The binder covers one face of an HMA domain-containing protein from Edaphobacter: the side of one helix, the end of another, and the loops next to them. The surface is largely nonpolar, with methionines, cysteines and small residues flanked by a few charged side chains. The binder is a nanobody (VHH) of 124 residues. Every structure and outcome here is a model's prediction, and none is an experimental measurement.

Target sequence, possibly one domain of the full protein: MIRRTFLQLLTLAGAGSLTTGCTEAKAQTITYKIKGFSCVTCAAGLDVMLRRNKGILRSHSTYPEATTTIEYEPKVITPATIQSLIAEMGFTAQQQPPTNS

Starting nanobody: QVQLVESGGGLVQPGGSLRLSCAASGFTDDNYVMGWFRQDPGKEREFVAALFWVGNLTAYADSVKGRFTISRDNAKNTLYLQMNNPKPEDTAVYYCARTKGKPINLREEYFDYWGQGTQVTVSS

Backbone model:
């Protein structure tokens, strides 16, 4: 029996087949209360800017309610980074309870 | 060297029109907000209108909605404020302003670059 064949099959099966496709279905949702919105255009502008960042899949901001709900990939970007991005844009984000955790 | 230069101010009759221009030079960043503020002597500057570079979004103060239009000409690096149907309360010094980098907040402390101002006077 060729022992190398089993080792090669194990290596190929472990290296390339299913892990990349199956793990991408784990996006998370987080909601922030936003301080500093002054108009509906500020809310729309935040969504546009956030969506330009790797790992942010969707962003939906509302005014005057001043909330932003973000769908993101936790392996790519973290809530702490998202809050820092919002701070760089001139707003302050306070985490709200997630709606689907 | 970064610079904002306003022009086009002057005397205008109520119900007329005037177009302000703001020539921008020396900027290299591509995420910014440009806008117009106005100020009466002894008062804080008041937000008038802004153009968000990303998404080409516009915002207006309630007092000017439907009368003023903000626009830009990218080839000339110039921001415009078209002032239609001006009223005496629109009389002010108008300033062009621009954020540095990423801020998209419309409060004046987020605008790092300012022009010298141009006077608009709405007569009668």
């Amino acid at each position: 029996m060729i022992r190398r064949t089993f080792l090669q099959l194990l290596t190929l099966a472990g290296a390339g087949s299913l892990t990349t496709g199956c793990t991408e279905a784990k996006a998370q949702t987080i909601t922030y209360k936003i301080k500093g919105f002054s108009c509906v255009t500020c809310a729309a502008g935040l969504d546009v800017m956030l969506r330009r960042n790797k790992g942010i899949l969707r962003s939906h901001s509302t005014y005057p309610e001043a909330t932003t709900t973000i769908e993101y990939e936790p392996k790519v970007i973290t809530p702490a980074t998202i809050q820092s991005l919002i701070a760089e844009m001139g707003f302050t984000a306070q985490q709200q309870p997630p709606t689907n955790s | 060297q970064v610079q904002l230069v306003e022009s086009g101010g002057g005397l205008v009759q109520p119900g007329g029109s005037l177009r302000l221009s703001c020539a921008a030079s020396g900027f290299t960043d591509d995420n910014y907000v440009m806008g117009w503020f106005r100020q009466d002597p002894g008062k804080e500057r008041e937000f008038v209108a802004a153009l968000f570079w990303v998404g080409n979004l516009t915002a207006y103060a309630d007092s000017v909605k439907g009368r003023f239009t903000i626009s830009r000409d990218n080839a000339k690096n110039t921001l415009y404020l078209q002032m239609n149907n001006p009223k005496p309360e629109d009389t002010a010094v108008y300033y062009c302003a621009r954020t540095k980098g990423k801020p998209i907040n419309l409060r004046e402390e987020y605008f790092d670059y300012w022009g010298q101002g141009t006077q608009v006077t709405v007569s009668s």

Residues are numbered sequentially along each chain, without an antibody numbering scheme. At the start, the binder's CDR2 lies along the target helix running from T41 to R52, and CDR1 touches M49 on that helix. CDR3 reaches from there to target E88 and M89, at the end of the other helix, and to the loop residues G90 and F91. Each mutant is made from the current lead, initially the starting design, and compared with it. All substitutions are in the binder.

## Mutant 1: F52Y, T58N, A59M

With F52Y, T58N and A59M together in CDR2, the design ranks far lower. In the lead, all three positions meet target T41: F52 and A59 pack against it, and T58 makes a backbone hydrogen bond to it. The model cannot place the mutant with confidence, so there are no new contacts to read. An added hydroxyl and a much longer side chain at 59 may crowd T41, but no single substitution can be blamed.

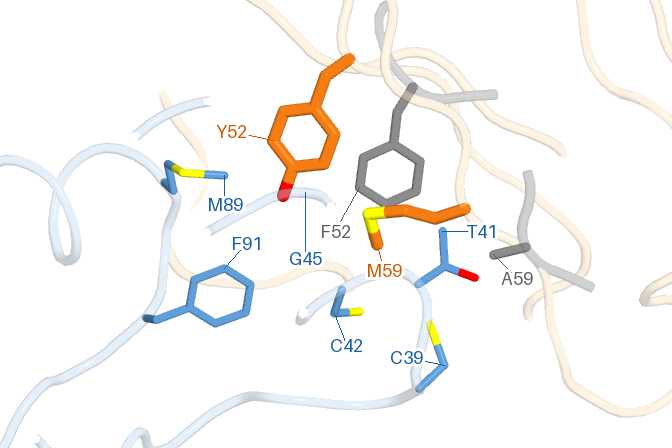
Binder substitutions A59M and F52Y near target T41, C42 and G45, with old side chains in gray, new ones in orange and target residues in blue. Here and below, any dashes link polar atoms that lie close in one sampled model; the discussion ignores those that don't recur across predictions.

## Mutant 2: Y110L

Y110L, in CDR3, makes the nanobody far less likely to bind, by the model. The tyrosine rests on target G90 and hydrogen-bonds to its backbone. Leucine is shorter and has no polar group to make that bond, and the mutant has no reliable pose. Glycine leaves its backbone exposed, which plausibly suits a flat ring tipped with a hydroxyl.

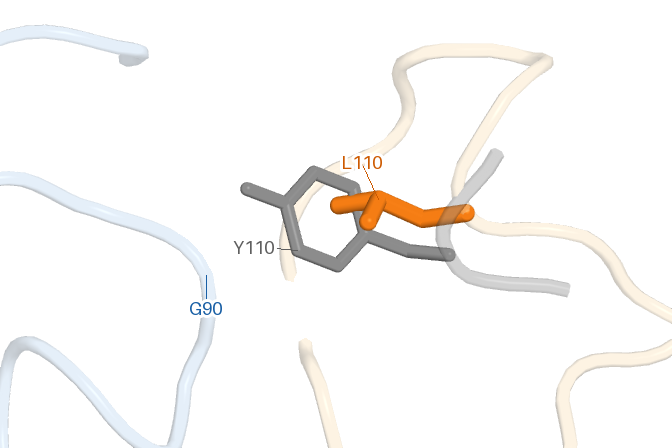
Binder substitution Y110L beside target G90.

## Mutant 3: I104S

The CDR3 substitution I104S ranks far lower. The isoleucine sits among target G45, L46, M49 and F91, while its backbone hydrogen-bonds to that of M89. Serine could in principle keep the backbone bond, but it is small and polar and would probably leave this greasy hollow unfilled. No dependable complex emerges.

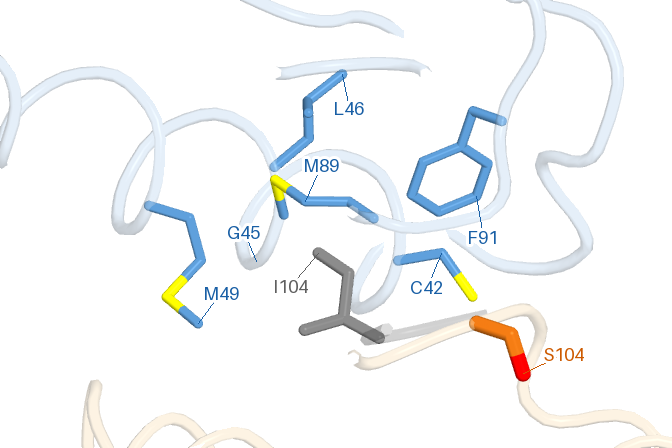
Binder substitution I104S among target G45, L46, M49 and F91.

## Mutant 4: L57W

Putting L57W into CDR2 drops the design far down the ranking. The leucine packs against target A44, a small nonpolar residue on the helix. Tryptophan is also hydrophobic, but its broad, rigid rings may not fit the same space. That remains a guess, since the mutant's placement is uncertain.

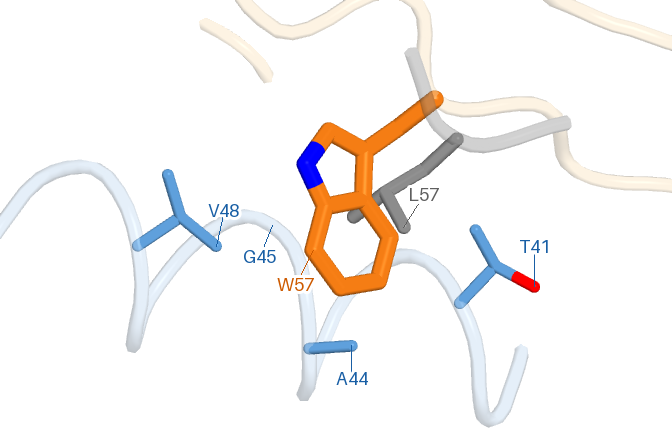
Binder substitution L57W near target T41, A44 and V48.

## Mutant 5: Y110H

By the model, Y110H is much less likely to bind. Histidine offers a ring and a hydrogen-bond donor, as tyrosine does at target G90, yet the prediction fails to settle on a pose. Both histidine and leucine fall short of tyrosine's length, which suggests that reaching the G90 backbone matters as well as having the chemistry to bond with it.

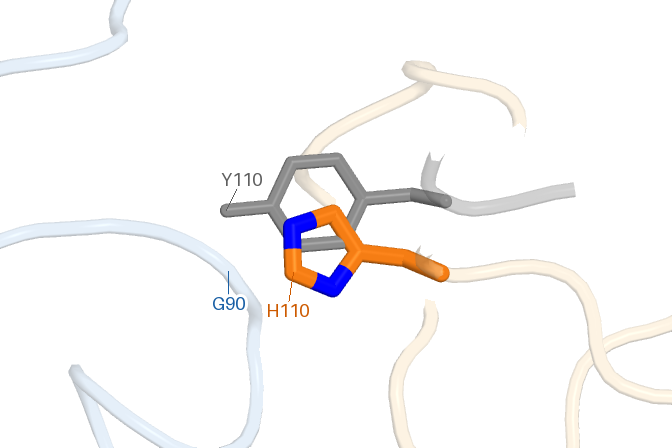
Binder substitution Y110H next to target G90.

## Mutant 6: N105Y

N105Y, in CDR3, ranks far below the lead. The asparagine lies against target G90 and F91 and hydrogen-bonds to the G90 backbone, while its own main chain bonds to that of M89. The tyrosine mutant cannot be positioned reliably. A large ring probably cannot reproduce the close polar fit of a compact amide.

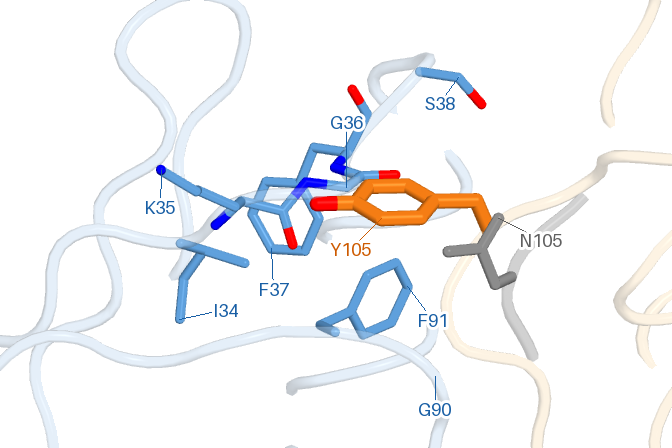
Binder substitution N105Y, overlaid on the earlier design's pose, near target G36, G90 and F91.

## Mutant 7: I104W

The mutant carrying I104W also ranks far lower. Tryptophan keeps the position hydrophobic but brings much more bulk to the space among target G45, L46, M49 and F91, and no convincing pose results. Taken with serine, this suggests a hollow that selects for size and shape as well as nonpolar character.

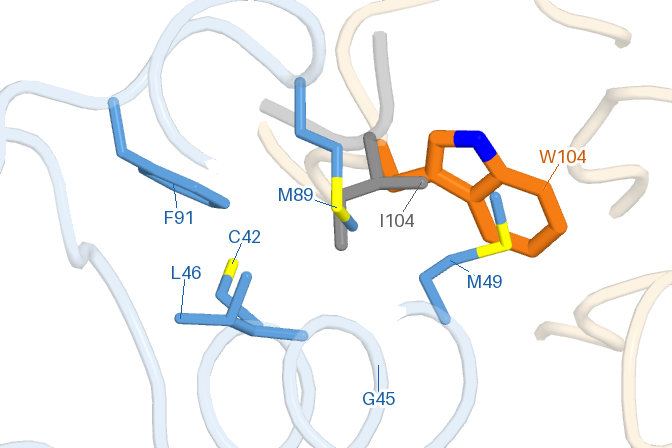
Binder substitution I104W with target G45, L46, M49, M89 and F91.

## Mutant 8: L57S

L57S leaves the design far less likely to bind in the prediction. Serine removes most of the nonpolar surface that leucine lays on target A44, and the model loses confidence in the complex. Since both a larger and a smaller residue fare badly, a medium aliphatic side chain seems the best match here.

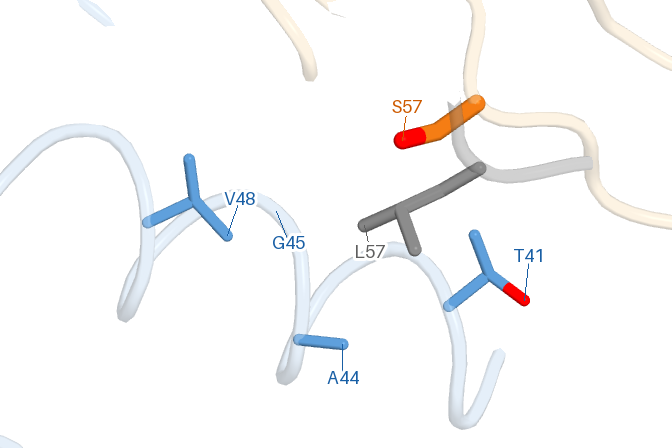
Binder substitution L57S near target A44, G45 and V48.

## Mutant 9: G55L

With G55L in CDR2, the design ranks higher. The glycine only grazes target V48, whereas leucine packs against G45, V48 and M49. Nearby, binder L57 gains contact with target T41, and binder V54 loses its contact with M49. Covering more of the nonpolar helix face is the likely benefit. This mutant becomes the current lead.

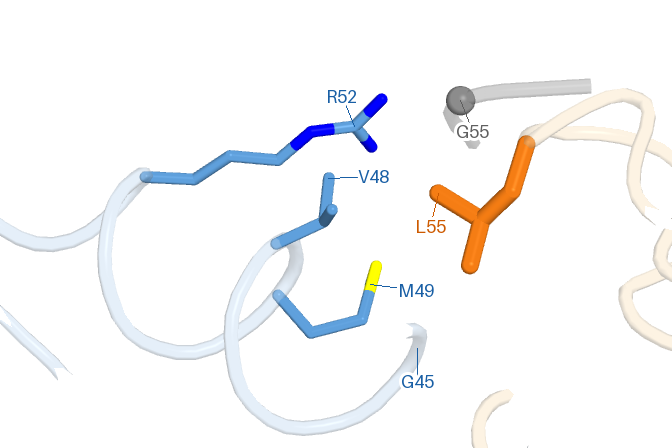
Binder substitution G55L with target G45, V48, M49 and R52.

## Mutant 10: N105V

N105V ranks far lower than the current lead. Valine is close to asparagine in size, but its side chain cannot hydrogen-bond to the backbone of target G90, and it branches close to the main chain. The pose becomes uncertain. Bulk alone cannot account for both this and the tyrosine result, so the amide itself probably matters.

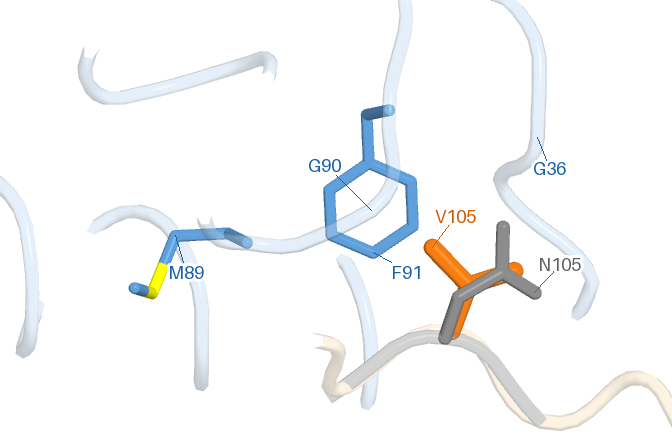
Binder substitution N105V, superimposed on the earlier design's pose, with target G36, M89, G90 and F91.

## Mutant 11: P103V

The model finds P103V, in CDR3, more likely to bind. Proline only brushes target E88, M89 and G90. Valine packs on M89, and the neighboring binder residue I104 now does too, while binder K102 loses its salt bridge to target E88. Closer nonpolar packing around the methionine appears to outweigh the lost charge pair. The current lead now carries G55L and P103V.

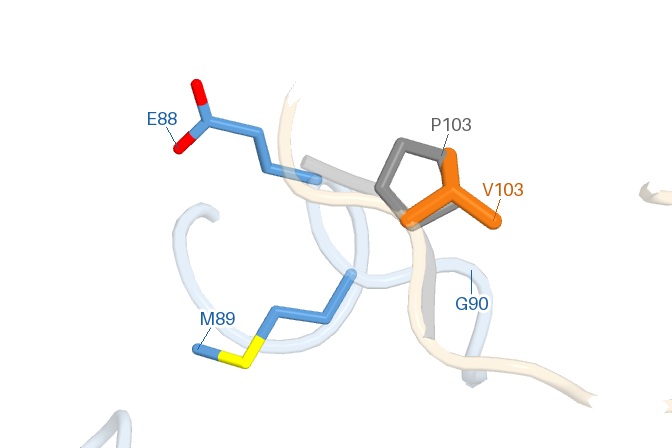
Binder substitution P103V beside target E88, M89 and G90.

## Mutant 12: D30I, F52L, K102L

Combining D30I, F52L and K102L leaves the ranking about level. Position 30, in CDR1, makes no lasting target contact with either residue. At 52, leucine packs on target T41 as phenylalanine does. At 102, the lead's lysine lies against target M49, while leucine lies against E88. The substitutions may each be neutral or may offset one another, and none is kept at this step.

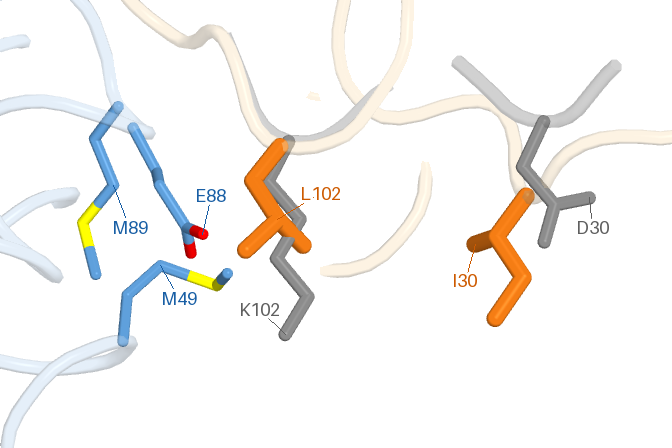
Binder substitutions K102L and D30I, shown with target M49, E88 and M89.

## Mutant 13: V103S

V103S sends the design far lower in the ranking. Valine's packing on target M89 gives way to glancing contact with E88, M89 and G90, although binder I104 picks up target L46. A nonpolar side chain seems to suit the methionine better. Proline's contacts are just as faint as serine's, however, so contacts alone do not explain the size of the drop.

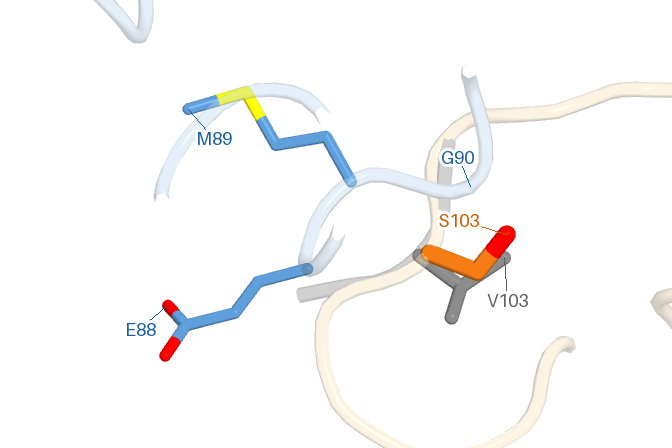
Binder substitution V103S near target E88, M89 and G90.

## Mutant 14: I104P

With I104P, the nanobody is predicted to be far less likely to bind. In the current lead, the isoleucine packs on target G45, M89 and F91 and keeps its backbone hydrogen bond with M89. Proline has less reach, lacks a backbone NH and constrains the loop, so it could disturb both the packing and the bonding. The model finds no firm placement.

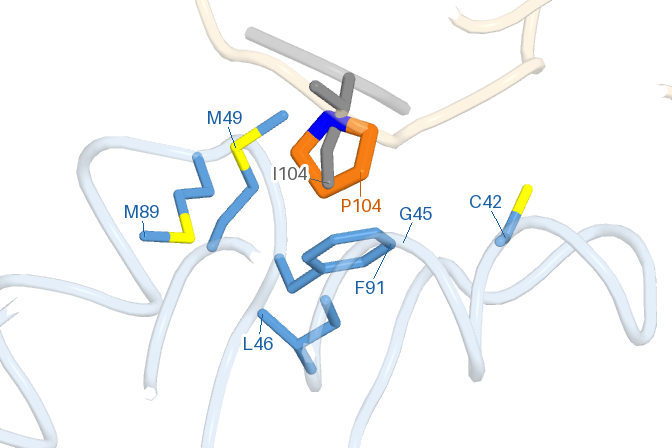
Binder substitution I104P among target G45, M49, M89 and F91.

## Mutant 15: F52L, L55G, K102L

F52L, L55G and K102L together rank higher. Leucine at 52 only skims target T41 and G45, where phenylalanine packs on T41. The restored glycine at 55 gives up leucine's packing and just grazes V48, and position 102 shifts from target M49 to E88. Elsewhere, binder V54 gains target M49 and R52, binder I104 gains L46, and binder L57 loses T41.

Removing bulk at 55 may let V54 settle against the helix. Still, leucine at 55 helps in mutant 9, and mutant 12 shares F52L and K102L without a gain while also carrying D30I. The credit therefore belongs to the combination. This is the new current lead, with P103V retained.

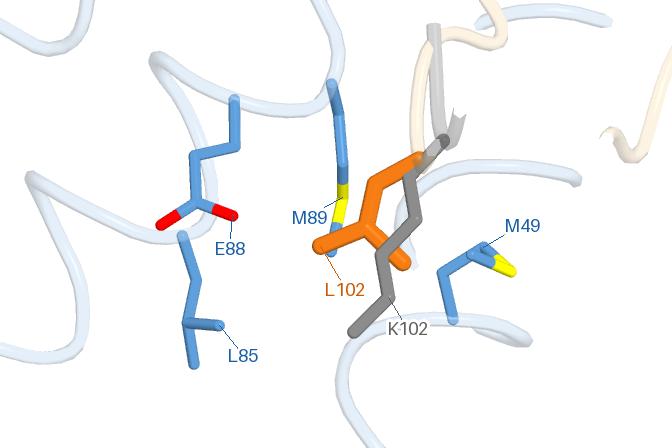
Binder substitution K102L with target M49, L85, E88 and M89.

## Mutant 16: L52S, N105V, L106M

The set L52S, N105V and L106M ranks far lower. In the lead, L52 lightly touches target T41 and G45, N105 hydrogen-bonds to the backbones of G36 and G90, and L106 packs on C42. The mutant has no trustworthy pose. N105V is very damaging alone in an earlier lead and could be enough here, so little can be learned about the other two substitutions.

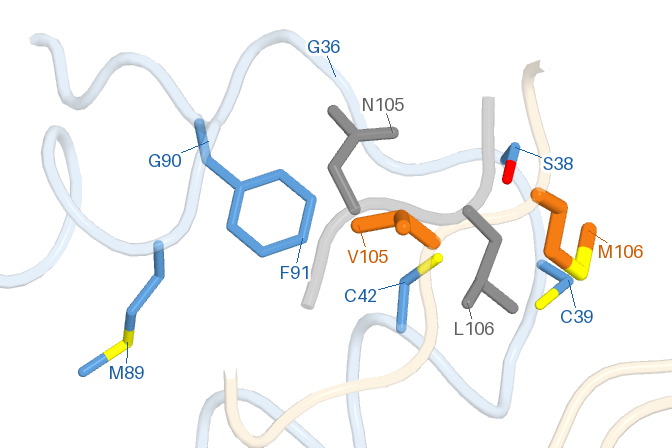
Binder substitutions N105V and L106M, laid onto the earlier design's pose, near target G36, C42, G90 and F91.

## Mutant 17: Y32L, T58I, V103F

Y32L, T58I and V103F give a design much less likely to bind, by the model. Leucine at 32 still packs on target M49, and isoleucine at 58 keeps the backbone hydrogen bond to T41. Phenylalanine at 103 packs on E88, M89 and G90, whereas valine in this lead only brushes E88 and M89. These contacts do not explain the fall, and they show that touching more of the target does not ensure a higher rank.

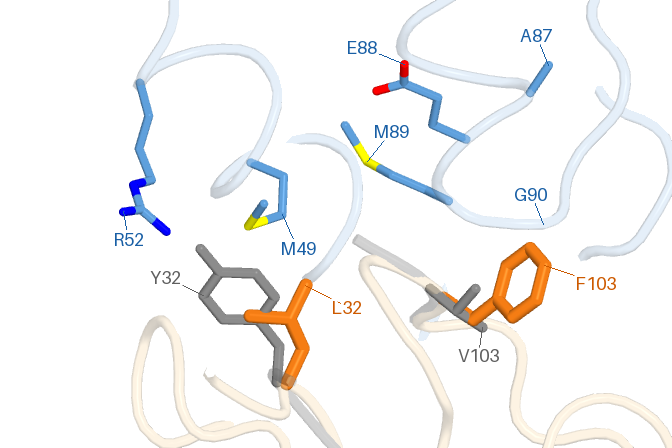
Binder substitutions V103F and Y32L with target M49, E88, M89 and G90.

## Mutant 18: L52I, V54L, L57E

With L52I, V54L and L57E in CDR2, the design ranks far lower. In the lead, L52 skims target T41 and G45, V54 packs on V48, M49 and R52, and L57 rests on A44. The mutant's pose is unresolved. A charged glutamate against alanine is a plausible cause, given the earlier results at 57, but the other two substitutions may contribute.

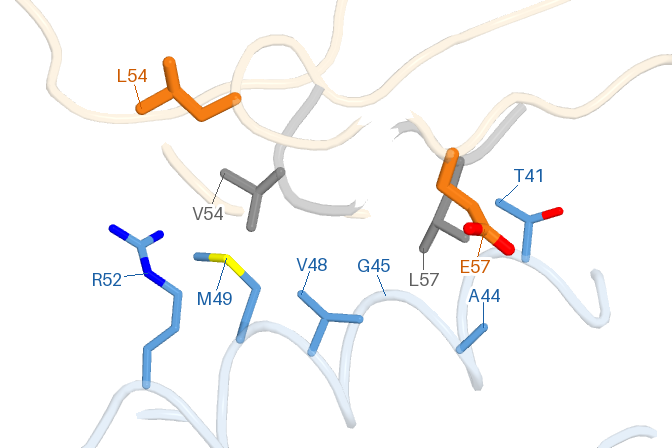
Binder substitutions L57E and V54L, overlaid on the earlier design's pose, along target A44, V48, M49 and R52.

## The final design

Mutant 15 is the best design overall. It ranks far higher than the start, and its interface is predicted with confidence. It differs from the start by F52L, K102L and P103V, with position 55 back to glycine.

Final sequence: QVQLVESGGGLVQPGGSLRLSCAASGFTDDNYVMGWFRQDPGKEREFVAALLWVGNLTAYADSVKGRFTISRDNAKNTLYLQMNNPKPEDTAVYYCARTKGLVINLREEYFDYWGQGTQVTVSS

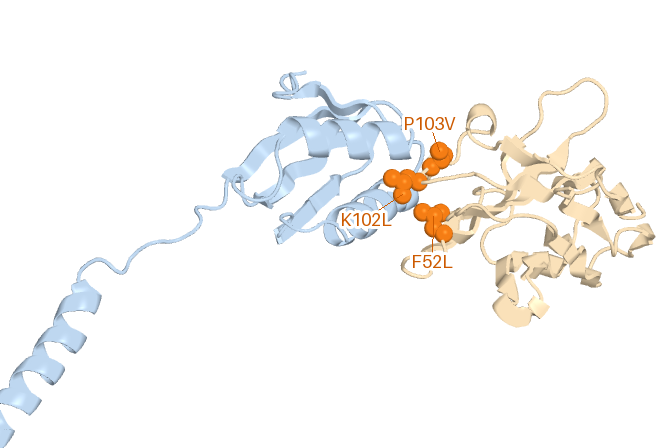
The whole final complex, with the target in pale blue, the binder in pale orange and the side chains that differ from the start as orange spheres.

## What this target wants from a binder

The predictions favor a closely fitted CDR3. Binder position 104 suits isoleucine, which fills the space among target G45, L46, M49, M89 and F91 and bonds to the M89 backbone. Asparagine at 105 and tyrosine at 110 supply hydrogen bonds to exposed target backbone, both at G90 and the asparagine also at G36. A compact nonpolar valine is preferred at 103. Binder L106 covers target C42, though it is never varied alone.

Along the target helix, the predictions favor moderate nonpolar side chains, most clearly leucine at binder position 57 against A44. Binder V54 on target V48, M49 and R52, Y32 on M49, and T58 and A59 at T41 complete the interface, with their individual roles untested. Positions 52 and 102 accept leucine, position 55 takes glycine or leucine depending on context, and the salt bridge to target E88 appears dispensable.

The predictions disfavor serine at binder positions 57, 103 and 104, tryptophan at 57 and 104, proline at 104, and replacements that disturb the hydrogen bonding of N105 or Y110.